A binder for this site on thioredoxin from Gammaproteobacteria faced a mixed chemical problem. Exposed tryptophan, methionine and phenylalanine side chains offered nonpolar surface to bury, but they lay among charged residues and loop backbone groups that need polar partners once water is displaced.

The target sequence: MTKAAELIFDVDLEQFEEKVLIASKDTPILVDLWAEWCSPCLVIAPILKQLIEEYNGELKLAKVEVDEDENMKLAGRYQVRGFPTVLLIINGEETARFSGAKSLSFLRDFVEEHSGTSA

The starting minibinder, of 78 residues: SEQEREDREFAEVIRTYLEIAREALREGNKKLIRELLEVEKILHPRFVEVAKRNLADPEIQELMQRFMIILIDLMRAL

Modelled complex:
Amino acid sequence: MTKAAELIFDVDLEQFEEKVLIASKDTPILVDLWAEWCSPCLVIAPILKQLIEEYNGELKLAKVEVDEDENMKLAGRYQVRGFPTVLLIINGEETARFSGAKSLSFLRDFVEEHSGTSA
Amino acid sequence: SEQEREDREFAEVIRTYLEIAREALREGNKKLIRELLEVEKILHPRFVEVAKRNLADPEIQELMQRFMIILIDLMRAL
């Protein structure tokens, strides 16, 4: 590639189809629906970053800040019931989700169980 | 402090909003639901600031979670 694809990136409603749904055909993507007011969102953010680093390019993280742009429409589309909510998207489809702050060991198990990949 | 008192008073406004919204959803009152969505646009930016000021307050954190979920429910009810 002329430039390595960014593994952790912000995405809004307009970009979601291309940067998440279509891109997930090549690499599983976690979607982090979060907000600045959300304490557990702030707790899990560095843990998600470490998870992505462990996967060496085989897992991406799309961050959706729900208070920006029209991003609450994405939270509505996925019927989010709490923040943070993290979706695992593979081949354009949500295959699993969790809500709330989780440990790194939980995140490793979650991705392995639902995508079949391990770091 | 004056800010803490103002934040508590605003939280009470939010609690009242949530009760009204829950009832509108239960009754399927779409006209009121549309009005509540307009009111939400006014309340939302201020509540974001209140919640950011009160990251360690579990009551305000829970209230903000409820506020966001009711917004989703109101939008989907139309």

The binder met the target through its second and third helices and the loop between them. All interfaces here were computer models, and every effect on binding was calculated from them rather than measured. Each mutant was made from, and compared with, the best design so far, called the working design.

## Mutant 1

Q61→E, in binder helix 3, was predicted to impair binding severely. Glutamine had hydrogen-bonded to target S39 and the backbone of W37 and S39, whereas the mutant could not be placed reliably. Glutamate has a similar shape but is charged and lacks the amide donor, which this loop probably required.

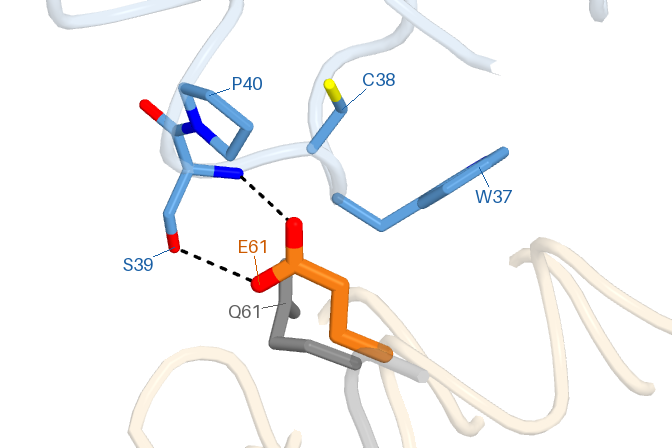
Q61→E, with the old side chain gray, the new one orange, and target W37, C38, S39 and P40 blue. Throughout, dashed lines are the polar contacts of just the one model drawn; some don't hold up in repeat predictions, and the text doesn't count them.

## Mutant 2

L71→Y, in helix 3, was predicted to be harmful. Leucine had rested against target M72, and with tyrosine the binding geometry became uncertain. A larger ring with a polar tip may have fitted poorly against the methionine.

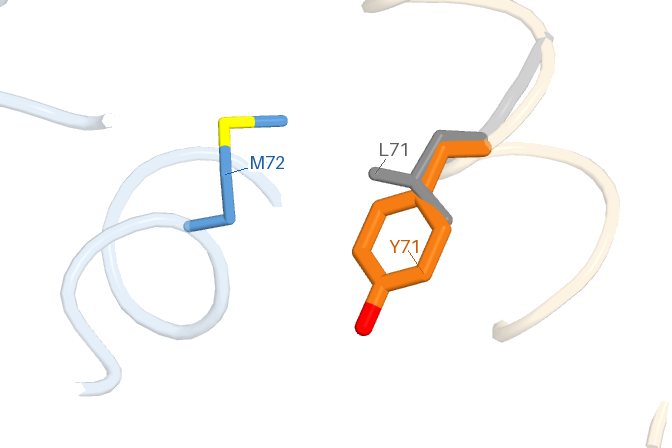
L71→Y beside target M72.

## Mutant 3

M64→L, in helix 3, made the design far less likely to bind, by the model. Methionine had lain against target W37, and no dependable complex emerged with leucine. Both are nonpolar, so shape probably mattered: a flexible, unbranched chain can follow an indole ring closely.

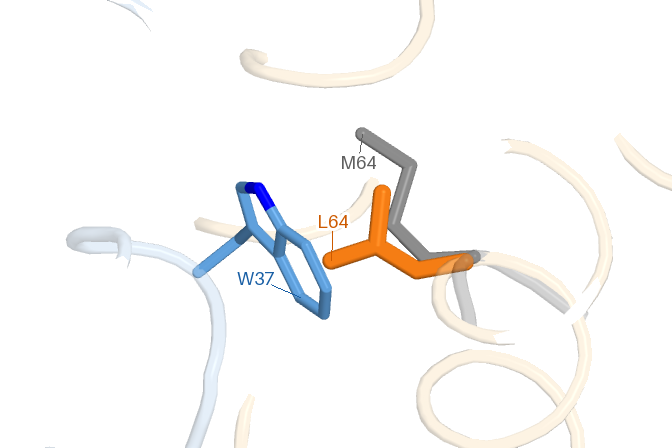
M64→L near target W37, with the mutant laid onto the earlier pose.

## Mutant 4

I72→L, in helix 3, was predicted to impair binding. Isoleucine had nestled among target M72, A75, G76 and V80, while its isomer left the docking in doubt. Moving the side chain's branch point may have spoiled a close fit.

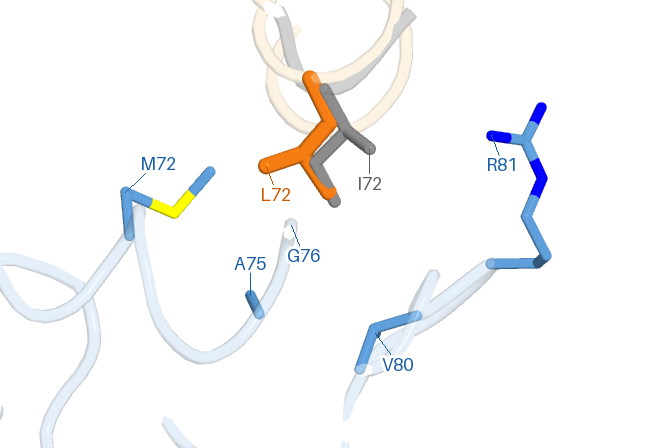
I72→L among target M72, A75, G76, V80 and R81.

## Mutant 5

L55→P in the loop, with I69→L and R76→D in helix 3, was predicted to be very damaging. Binder L55 had contacted target W37, L42 and S39, binder I69 target R81, and binder R76 target G76 and Q79. Proline might have distorted the loop, but the mutant had no trustworthy placement, and no single replacement could be blamed.

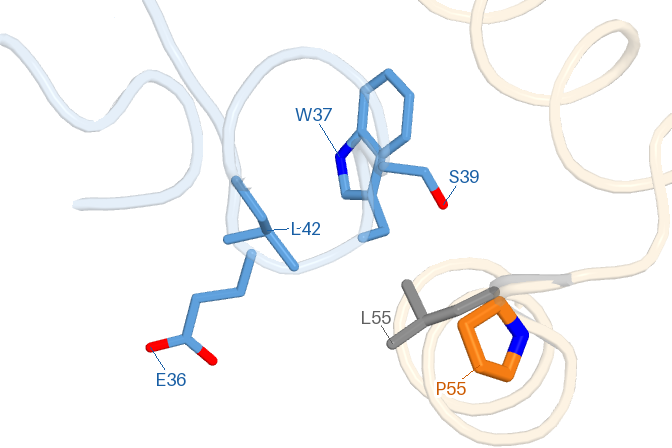
L55→P near target E36, W37, S39 and L42, with the mutant laid onto the earlier pose.

## Mutant 6

M64→N, Q65→R and R76→A, all in helix 3, were together predicted to be harmful. Binder M64 and Q65 had covered target W37, and Q65 had also touched target F83 and hydrogen-bonded to its backbone. Alanine could not repeat arginine's bond to target G76. Any of these changes might have contributed, and the new interface remained unresolved.

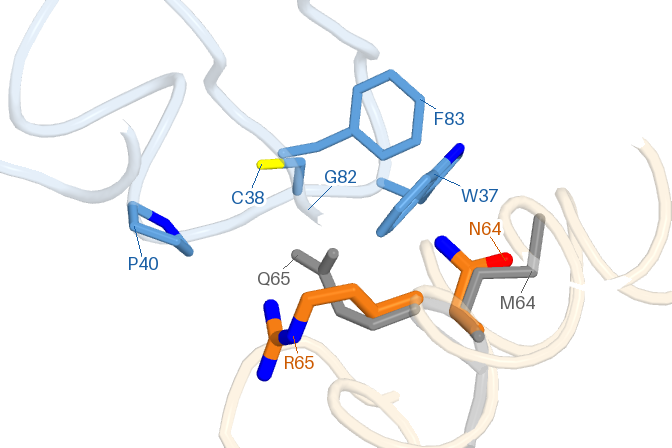
Q65→R and M64→N near target W37, P40 and F83, with the mutant laid onto the earlier pose.

## Mutant 7

With I69→M, in helix 3, the design was less likely to bind, by the model. Isoleucine had leaned on target R81, and methionine gave no convincing arrangement. A compact, branched group perhaps supported the arginine's hydrocarbon stem better.

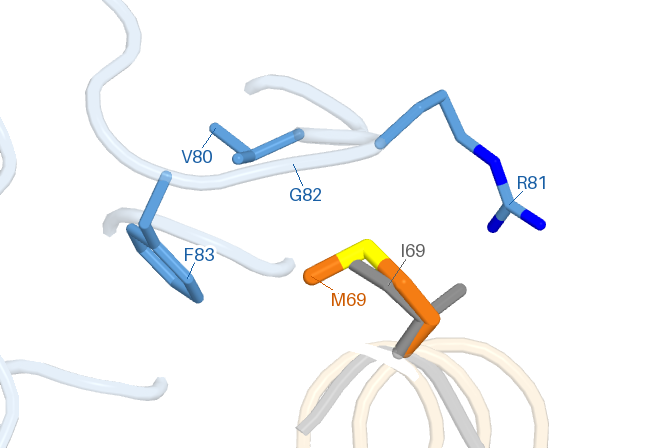
I69→M beside target V80, R81, G82 and F83.

## Mutant 8

I69→D was predicted to impair binding. Aspartate might in principle have paired with target R81, but no reliable complex supported that. As with methionine, losing isoleucine's particular nonpolar shape was a plausible cause.

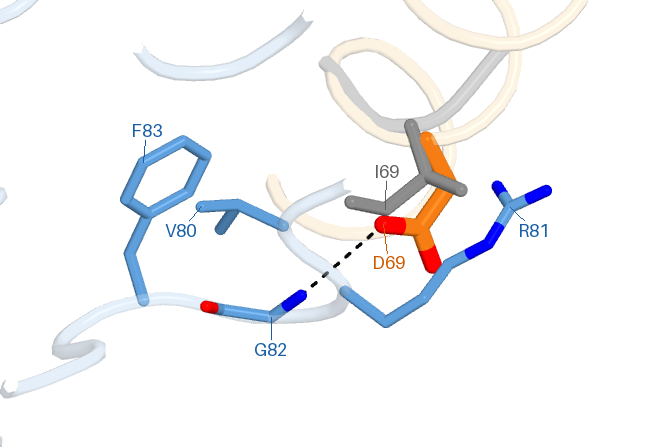
I69→D beside target V80, R81, G82 and F83.

## Mutant 9

L55→Q, in the loop, was predicted to be tolerated, with little change. Glutamine gave up leucine's packing against target W37 and L42, kept the backbone hydrogen bond to S39, and bonded to the backbone of target E36. The polar gain may have offset the nonpolar loss. The starting sequence remained the working design.

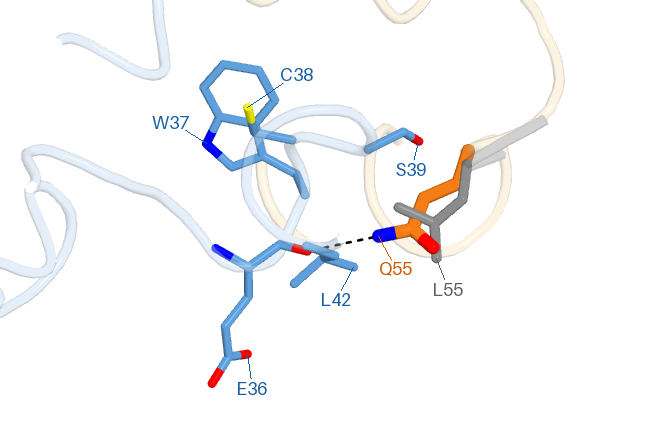
L55→Q beside target E36, W37, S39 and L42.

## Mutant 10

R76→D, alone this time, was predicted to improve binding and entered the working design. Arginine, near the end of helix 3, had hydrogen-bonded to the backbone of target G76 and lain against Q79. Aspartate only grazed G76, so the contacts did not explain the gain. The accompanying replacements in mutant 5 had apparently masked this benefit.

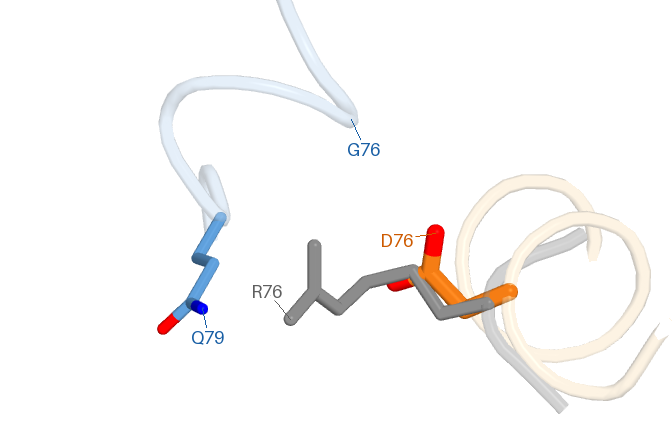
R76→D beside target G76 and Q79.

## Mutant 11

M64→W was predicted to be highly damaging. Methionine's contact with target W37 gave way to an uncertain complex, with no evidence of ring stacking. Taken with the leucine result, this suggested a space suited to a slender, pliable side chain.

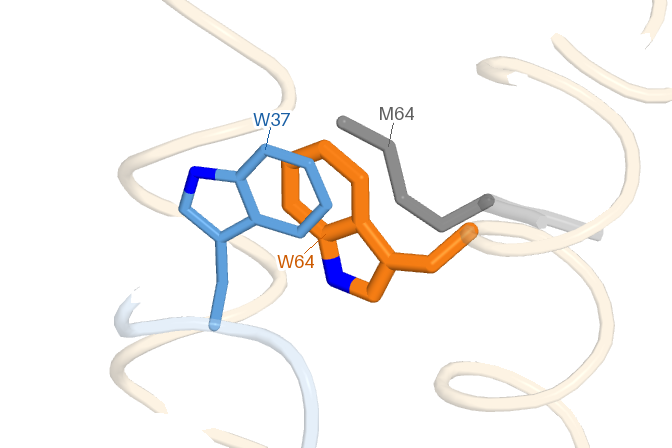
M64→W beside target W37.

## Mutant 12

A11→V and Y17→F in helix 1, with V50→I in helix 2, were predicted to be advantageous, and all were carried forward. None of these positions touched the target consistently, before or after. Greater hydrophobicity may have firmed the binder's own fold, but the contributions could not be separated.

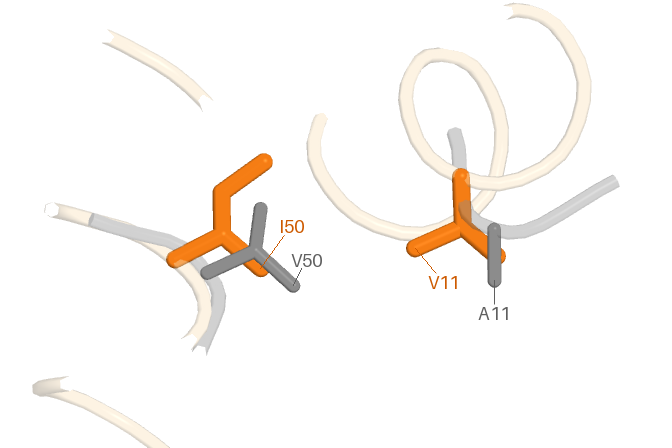
A11→V and V50→I, with no target residue close enough to draw.

## Mutant 13

H44→Y in helix 2, L55→V in the loop and I72→T in helix 3 made binding far less likely, by the model. Binder H44 had hydrogen-bonded to target D67, while L55 and I72 had covered the patches around target W37 and M72, respectively. The binder now sat differently, and none of the new residues held a stable contact. Altering several anchors together probably dislodged it.

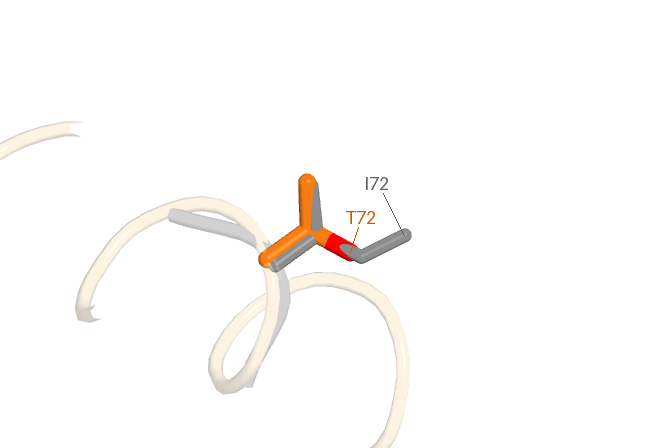
I72→T, with the old binder laid onto the new pose and no target residue close enough to draw.

## Mutant 14

T16→E, in helix 1, was predicted to improve binding greatly and joined the working design. Neither residue made a persistent contact with the target, so the interface offered no explanation. Glutamate suits helices better than threonine does, making stabilization of the binder one possibility.

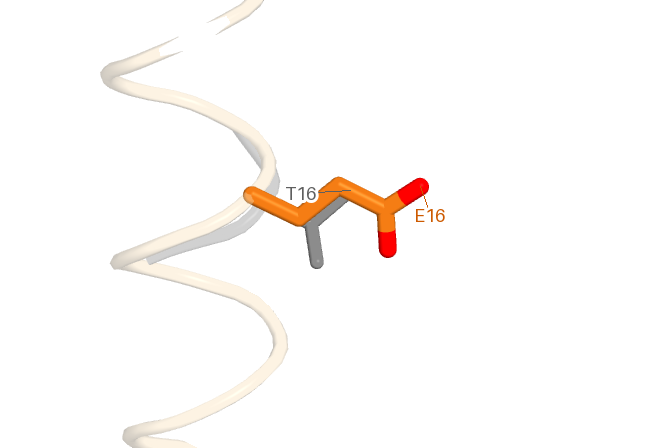
T16→E, with no target residue close enough to draw.

## Mutant 15

H44→N, in helix 2, was predicted to be very harmful. Histidine's hydrogen bond to target D67 disappeared, and asparagine found no lasting partner on the target. Although it can also donate hydrogen bonds, it was probably too short or poorly oriented to reach the carboxylate.

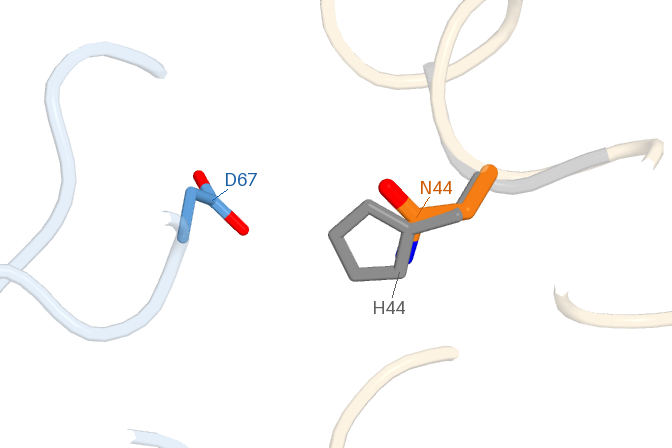
H44→N beside target D67.

## Mutant 16

K52→L, in helix 2, was predicted to impair binding sharply. Leucine preserved the packing against target E36 and W37 but lost the salt bridge to E36, and binder L55 parted from target L42. Since mutant 9 had shed that L42 contact without a net penalty, the missing charge pair was the likelier cause.

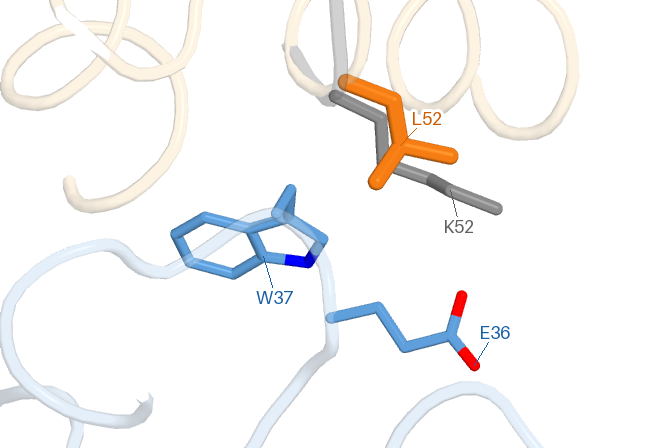
K52→L beside target E36 and W37.

## Mutant 17

V11→A in helix 1, with I42→K and A51→V in helix 2, was predicted to be harmless but brought no gain and was not retained. Binder positions 11 and 42 still had no regular target contact, and valine met target W37 as alanine had. Binder Q61 gained packing against target S39 while binder L55 lost target L42, suggesting a small adjustment.

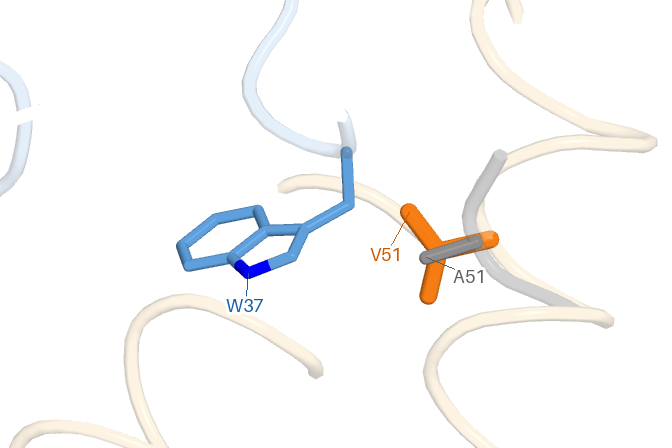
A51→V beside target W37.

## Mutant 18

A51→E, in helix 2, was predicted to be severely damaging. Alanine had sat against target W37, and with glutamate the model found no credible placement. A site that had accommodated valine probably could not bury a longer, charged group against the indole.

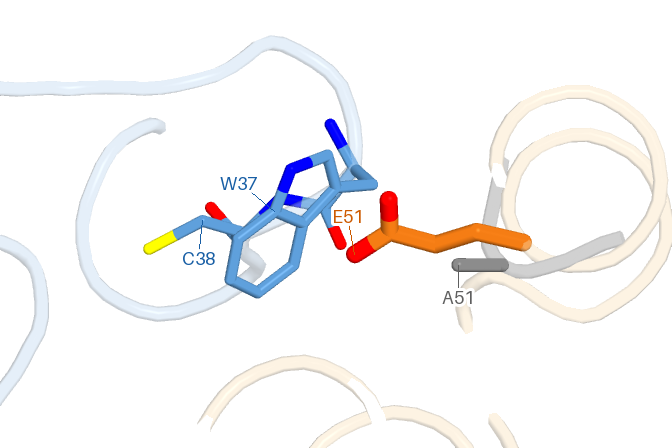
A51→E near target W37 and C38, with the mutant laid onto the earlier pose.

## The resulting design and its lessons

The best design was mutant 14, which carried A11→V, T16→E, Y17→F, V50→I and R76→D and was predicted to bind far better than the start.

Its sequence: SEQEREDREFVEVIREFLEIAREALREGNKKLIRELLEVEKILHPRFVEIAKRNLADPEIQELMQRFMIILIDLMDAL

Its confidently modelled interface kept the original contacts except those of binder position 76, and also placed binder M75 against target M72.

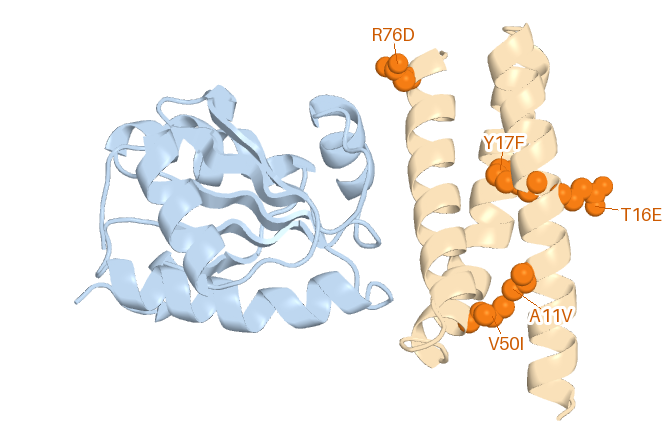
The final complex, with the target pale blue, the binder pale orange, and side chains that differ from the start as orange spheres.

The predictions favored closely fitted packing around target W37 and M72. Binder V48, A51, L55, M64, Q65 and M68 surrounded the tryptophan, while M68, L71, I72 and M75 covered the methionine. The preferred side chains were small and nonpolar at 51, flexible methionine at 64, leucine at 71, and isoleucine at 69 and 72. Position 55 also accepted glutamine.

Around this packing, the predictions favored specific polar partners: binder H44 for target D67, binder K52 for target E36, and the amide of binder Q61 for target W37 and S39. Binder Q65 bonded to the backbone of target F83, and binder D73 paired with target R81, although neither was tested alone.

The changes to avoid, by the model, were a negative charge at 51, 61 or 69, loss of the polar partners at 44 and 52, and even conservative changes of shape at 64, 69 and 72. Predicted gains came from leaving the central contacts intact and altering the rim at position 76 or residues outside the interface.